# A nanobody against a Bradyrhizobium monooxygenase family protein

Our target was a Bradyrhizobium protein of the antibiotic biosynthesis monooxygenase family. The site was mostly helical, with small nonpolar residues, histidines and scattered charges, and some loop and strand alongside. Every structure and binding effect you will meet here was computed, not measured.

Here is the target: MLSLFFEVEVKPGRLDQYLQLAAALRPELDALGGCLFLDRFKSLSRDNLILSYQIWQDEGAMTAWRVHAHHHDIQTLGRDKVFSDYRLRVAELIHEVTPGQAARQPERRGTYNDPKRRAPT

And here is the starting binder, a 123-residue nanobody: QVQLQESGGGLVQAGGSLRLSCAASGRTSSIIAMGWFRQAPGKEREFVTAIAVISGRANYADSVKGRFTISRDNAKNTAYLQMNSLKPEDTAVYYCAGLVALPGRSRGEELYWGQGTQVTVSS

Modelled complex:
Amino acid sequence: MLSLFFEVEVKPGRLDQYLQLAAALRPELDALGGCLFLDRFKSLSRDNLILSYQIWQDEGAMTAWRVHAHHHDIQTLGRDKVFSDYRLRVAELIHEVTPGQAARQPERRGTYNDPKRRAPT
Amino acid sequence: QVQLQESGGGLVQAGGSLRLSCAASGRTSSIIAMGWFRQAPGKEREFVTAIAVISGRANYADSVKGRFTISRDNAKNTAYLQMNSLKPEDTAVYYCAGLVALPGRSRGEELYWGQGTQVTVSS
């Protein structure tokens, strides 16, 4: 399993456009398959910095999505219009620890061990 | 800084096979993925397949699974698309795509395209 960290600095006033782009691409992400988790997080210390955190079953599925998403950005909404900067990191997930059954643990952000919870609207 | 050149397109009968090649030149060490898209007349360019350069792992659009295979030759910086059991609906211009890593802390990736090669499948 692979973790993908897409750190995005959104241009002032462009957060809604970023979220609209992300929402528009979600059906295509689900159709390609292999994404086990996706959620977005705001930085507590840097305004306009968003982390898109994703977990992928394998590199093939993640690579297909990365190529597809870059193609879609060229066609619909240019990266230069919405982002002032970005960084992408890919890591191998070595192991994962959970505190037991999901029904018995405190509510946590994201559903990194439950694929059915990775598709919020 | 990366150039992609497709070859191997042509006319083939339905049920036939064709092999496309995409030769990469320039800063090829920065290529992290190669893939194929296709565009039929009056349609948008659609994803066909991609392969991760280092691991060799691939993914396919549902419409081509089991019929198409992507591979690459590391020594030649060349990706291949083996297309079997071709159908008239596979008729399109096929574009090679290269996903290129941009070194530096503030840059990510850029997608490069070839010029395209025509594939025509007759019934």

Numbering runs sequentially along each chain, without an antibody scheme. In the starting model, the binder's CDR2 lay against target residues from Glu59 to Ala64, and its CDR3 around Arg66 and His70. Its framework took part too: Phe37, Arg45 and Trp113 met target His71, and Phe47 met target Leu32 and Ala64. A script chose the mutations, applying them each time to the running best.

## CDR2 and the CDR3 flanks

On the matter of Ala58Leu, predicted binding suffered badly. The binder's CDR2 alanine had only grazed target Gly60, and the leucine design could not be placed reliably. There may have been no room for a larger side chain.

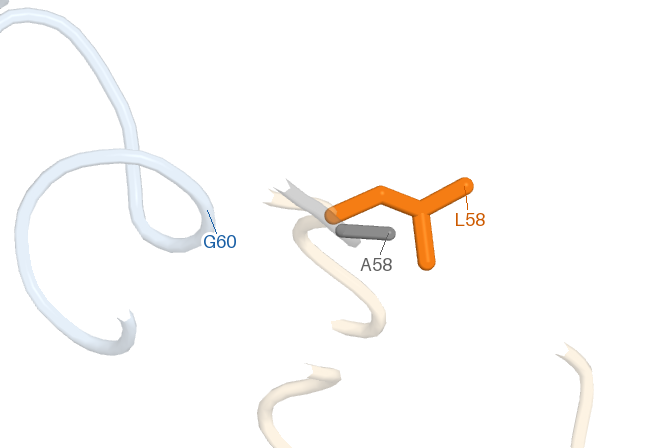
Ala58Leu, overlaid on the earlier pose near target Gly60, with the old side chain gray, the new one orange and the target blue. Each close-up shows one of several predicted models, with close polar atoms joined by dashes; the description keeps to bonds found in a majority of the models.

Probably, Ala52Ser left the binder holding the target less tightly, going by the prediction. This CDR2 alanine had rested against target Glu59 and Thr63, and serine gave no dependable pose. A hydroxyl can be costly to bury without a partner.

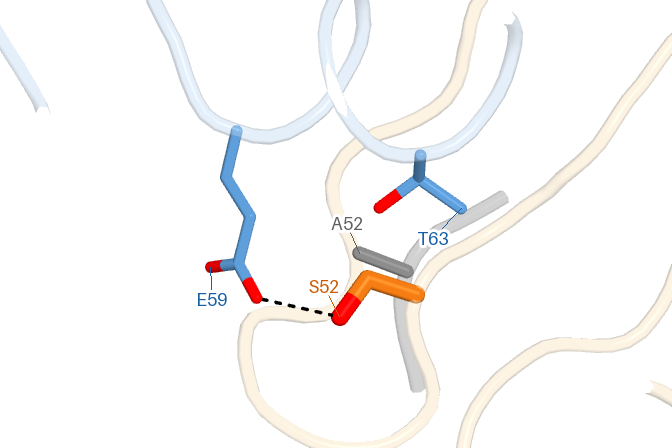
Ala52Ser beside target Glu59 and Thr63.

The modelled interface after Arg57Val/Leu111Lys was plausibly far less stable. Binder Arg57 had leaned on target Glu59, and Leu111 on target His70, His71 and Ile74. No convincing pose remained. Lysine may have suited the leucine's packing site poorly, but we cannot separate the two mutations.

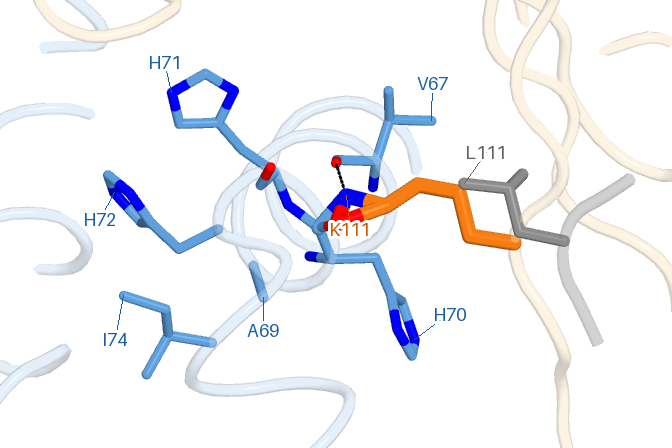
Leu111Lys among target Val67, His70, His71 and Ile74.

Benchmarked against the running best, the Arg105Ala design ranked lower for predicted binding. Its placement became uncertain, although this CDR3 arginine had made no lasting contact with the target, so the contacts offer no explanation. The starting design remained the running best.

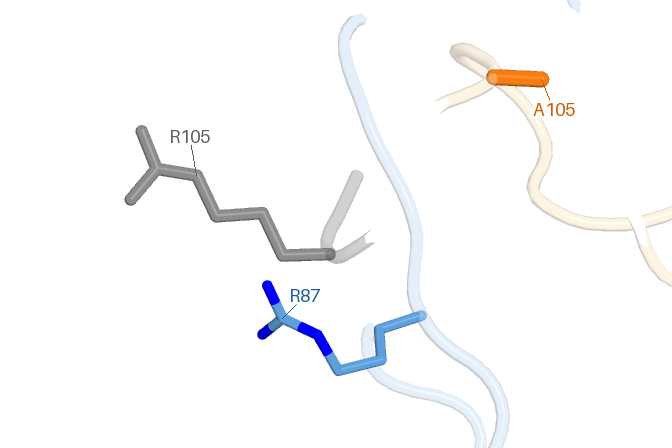
Arg105Ala, overlaid on the earlier pose near target Arg87.

## CDR2 beside target Gly60

Put simply, Arg57Ser/Asn59Trp was predicted to make this binder stick more tightly. The serine kept the contact with target Glu59 and added a hydrogen bond to the Gly60 backbone. Where asparagine had covered target Gly60, Ala61 and Ala64, tryptophan also reached Leu32, Gly33 and Gly34 and hydrogen-bonded to the Leu32 backbone. Elsewhere, binder Ala50 met target Ala64, while binder Glu109 lost a backbone hydrogen bond to target Tyr86.

Glycines and alanines leave backbone accessible, which plausibly suited a broad ring carrying a hydrogen-bond donor. Still, the gain belonged to the pair, and both mutations entered the running best.

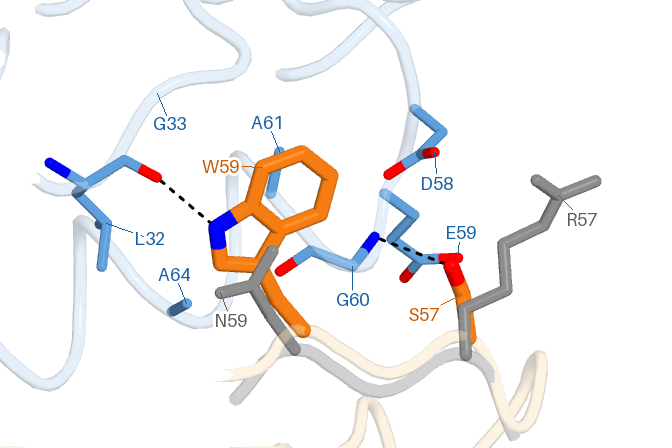
Arg57Ser/Asn59Trp with target Leu32, Gly33, Glu59, Gly60, Ala61 and Ala64.

## CDR3 and its neighbouring loops

Checked in silico, Ala33Ile/Arg107Thr looked like a major downgrade. In the binder's CDR1, Ala33 had brushed target Thr63 and Val67. In its CDR3, Arg107 had formed a salt bridge with target Asp80 and met Tyr86 through packing and a backbone hydrogen bond. The new design found no settled pose; crowding, lost charge or both could have been responsible.

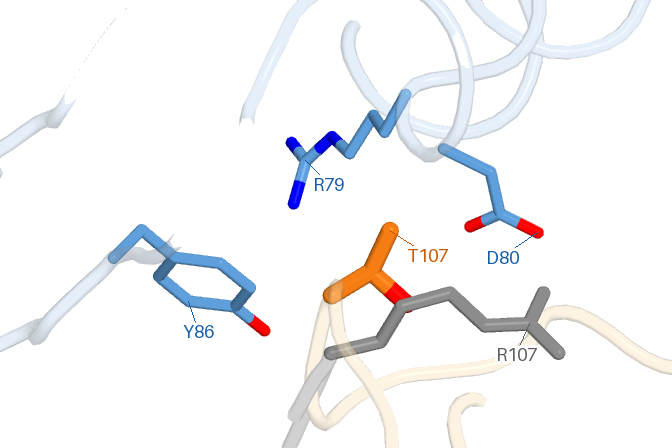
Arg107Thr near target Arg79, Asp80 and Tyr86.

As for Leu99Val, computed binding suffered severely. This CDR3 leucine had nestled against target Arg66, Val67 and His70. Valine gave no trustworthy pose, perhaps because it was too short to fill that space.

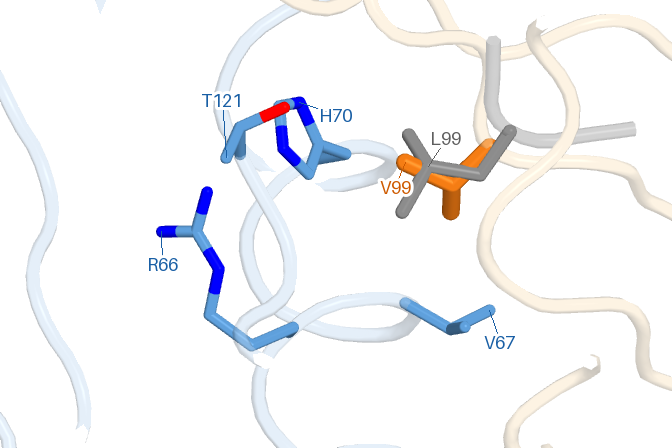
Leu99Val facing target Arg66, Val67 and His70.

Ser55His/Ser106Phe probably left the binder holding on far less tightly in the model. Binder Ser55 had hydrogen-bonded to target Glu59, while Ser106 had skimmed target Asp85 and Tyr86. Either new ring might have been too bulky, but without a reliable pose we cannot tell.

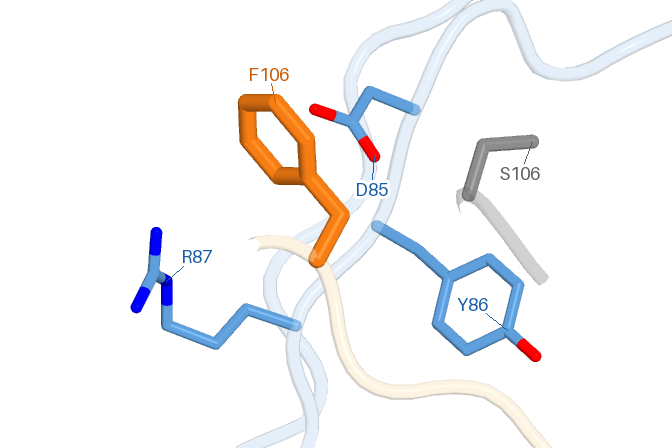
Ser106Phe, overlaid on the earlier pose near target Asp85, Tyr86 and Arg87.

After Leu99Ile, the predicted interface was plausibly much less stable. The binder leucine's fit against target Arg66, Val67 and His70 again gave way to an uncertain placement. Isoleucine is as large as leucine, so size alone cannot explain both results. Like valine, it branches next to the backbone, which suggests that shape mattered.

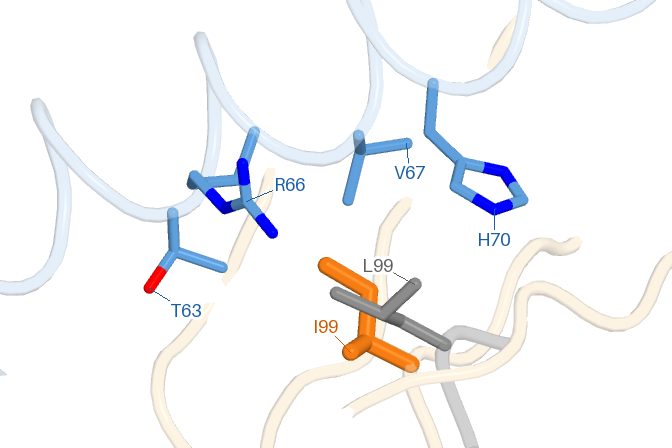
Leu99Ile with target Thr63, Arg66, Val67 and His70.

## The target helix from Ala64 to Ile74

Set against the running best, the Leu111Tyr design ranked lower for computed binding. The binder's leucine had touched target His70 and His71, and tyrosine added Ile74. Binder Phe37 also reached target His68, and Glu109 regained its backbone hydrogen bond to target Tyr86. These gains do not explain the decline, and they warn us against judging by contacts alone.

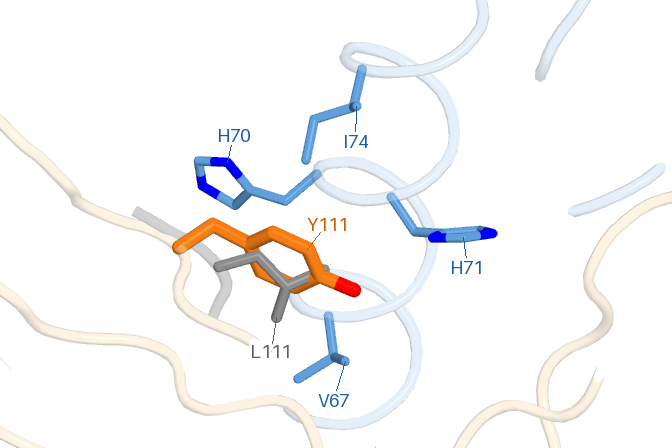
Leu111Tyr beside target Val67, His70, His71 and Ile74.

Simply put, Ala50Phe was expected to make the binder stick less tightly. This CDR2 position traded target Ala64 for Val67, which binder Leu111 now touched too. Meanwhile, binder Ala52 lost target Thr63, and Arg107 lost its salt bridge to target Asp80. The ring may have nudged its neighbours out of place.

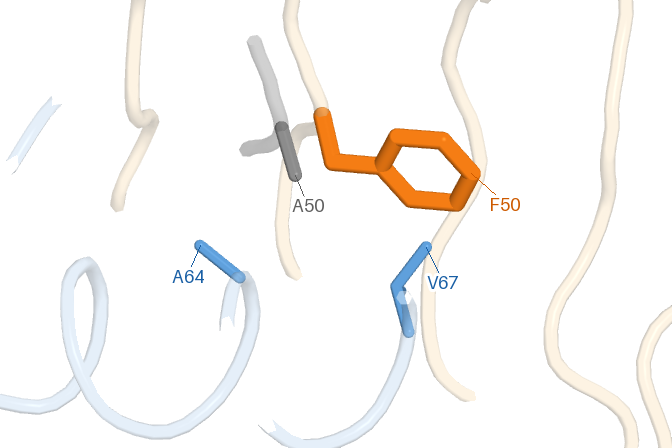
Ala50Phe with target Ala64 and Val67.

Tested in silico, Glu109Tyr looked like a steep downgrade. The CDR3 glutamate had made a salt bridge with target Arg66 and a hydrogen bond to His70. Neutral tyrosine could not supply that charge pairing, which may be why no clear pose emerged.

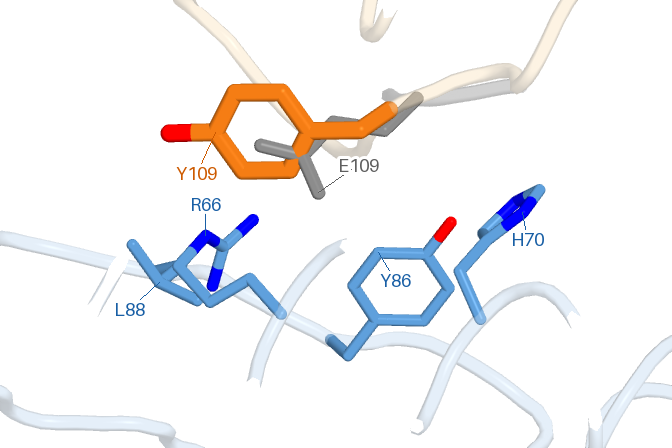
Glu109Tyr near target Arg66, His70 and Tyr86.

When it came to Glu109Asp, predicted binding suffered heavily. Aspartate kept the charge, yet the binder could not be positioned with confidence. Being one carbon shorter, it plausibly fell short of target Arg66 and His70. Together, these designs suggested a need for both charge and reach.

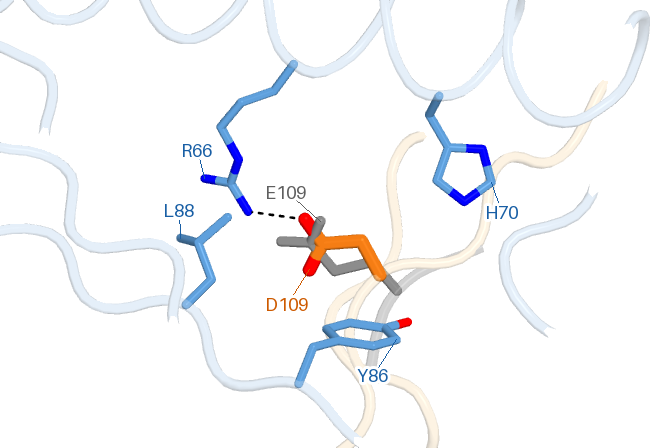
Glu109Asp near target Arg66, His70 and Tyr86.

## CDR2 around target Glu59 and Leu32

By the prediction, Ile54Arg probably left the binder gripping the target more tightly. The CDR2 isoleucine had lacked a consistent partner, whereas arginine formed a salt bridge with target Glu59. Binder Arg107 lost its bridge to target Asp80, but the exchange appeared worthwhile. Ile54Arg joined Arg57Ser/Asn59Trp in the running best.

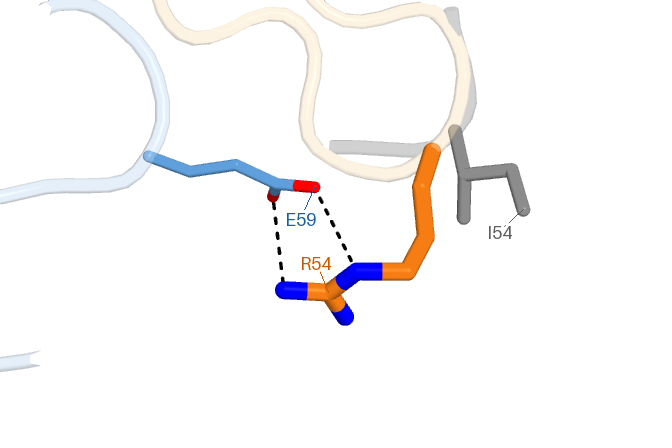
Ile54Arg beside target Glu59.

With Trp59Ile, the modelled interface was plausibly far less stable. The binder's isoleucine retained target Gly60, Ala61 and Ala64, but lost Leu32, Gly33, Gly34 and Gln57, along with the hydrogen bond to the Leu32 backbone. Binder Arg107 recovered its bridge to target Asp80, and Glu109 settled against target His70, without making up the loss. This single mutation isolated the tryptophan's importance.

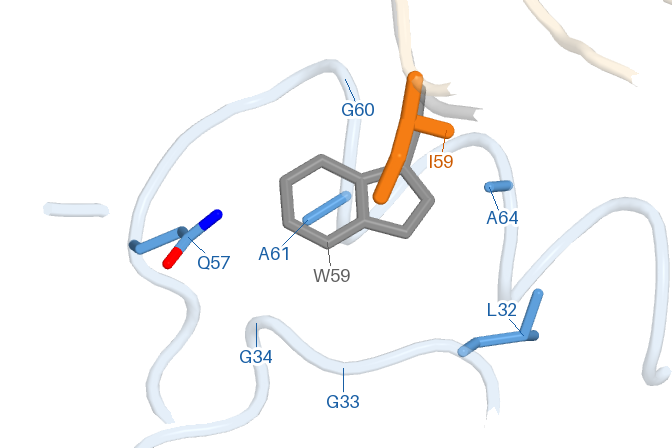
Trp59Ile with target Leu32, Gly33, Gly34, Gln57, Gly60, Ala61 and Ala64.

Compared with the running best, the Trp59Leu/Leu111Tyr design ranked far lower for predicted binding. Binder Leu59 kept only target Leu32, Ala61 and Ala64, without the hydrogen bond, while Tyr111 added target Val67 and Ile74 to His70 and His71. Losing the broad ring likely hurt, though the tyrosine had also been unfavorable alone.

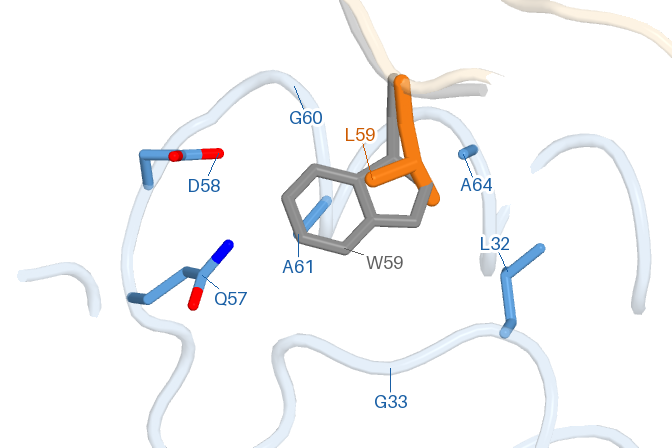
Trp59Leu with target Leu32, Gly33, Gly60, Ala61 and Ala64.

## The whole interface

The best design overall carried Ile54Arg/Arg57Ser/Asn59Trp. It ranked far above the start for predicted binding, with moderate confidence in its modelled interface.

Here is its sequence: QVQLQESGGGLVQAGGSLRLSCAASGRTSSIIAMGWFRQAPGKEREFVTAIAVRSGSAWYADSVKGRFTISRDNAKNTAYLQMNSLKPEDTAVYYCAGLVALPGRSRGEELYWGQGTQVTVSS

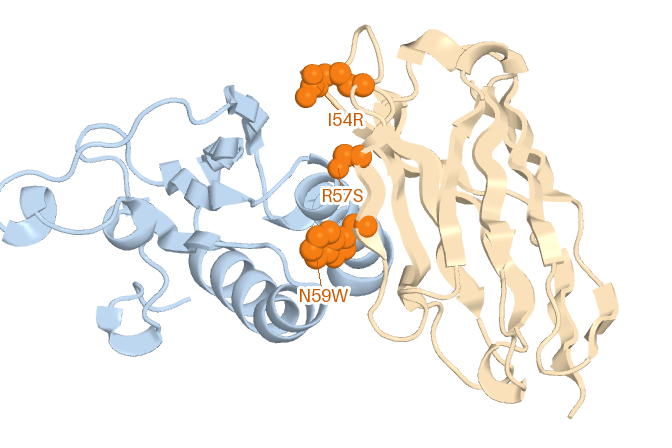
The final complex, with the target pale blue, the binder pale orange and the Ile54Arg/Arg57Ser/Asn59Trp side chains as orange spheres.

So what did this target want? In CDR2, the predictions favored tryptophan at 59, spread over the target's glycine-rich patch, with serine at 57 as its companion. They favored arginine at 54 opposite target Glu59, and small alanines at 50, 52 and 58. In CDR3, they favored leucines at 99 and 111 against the helix, and a full-length glutamate at 109 for target Arg66. The framework contacts around target His71 persisted, though those binder residues were never varied.

The predictions argued against bulk at those alanines, a hydroxyl at 52, early branching at 99, tyrosine at 111, smaller aliphatic side chains at 59, and removing binder Arg105. Even conservative swaps were costly in the models, so matching shape and reach seemed to matter as well as matching chemistry.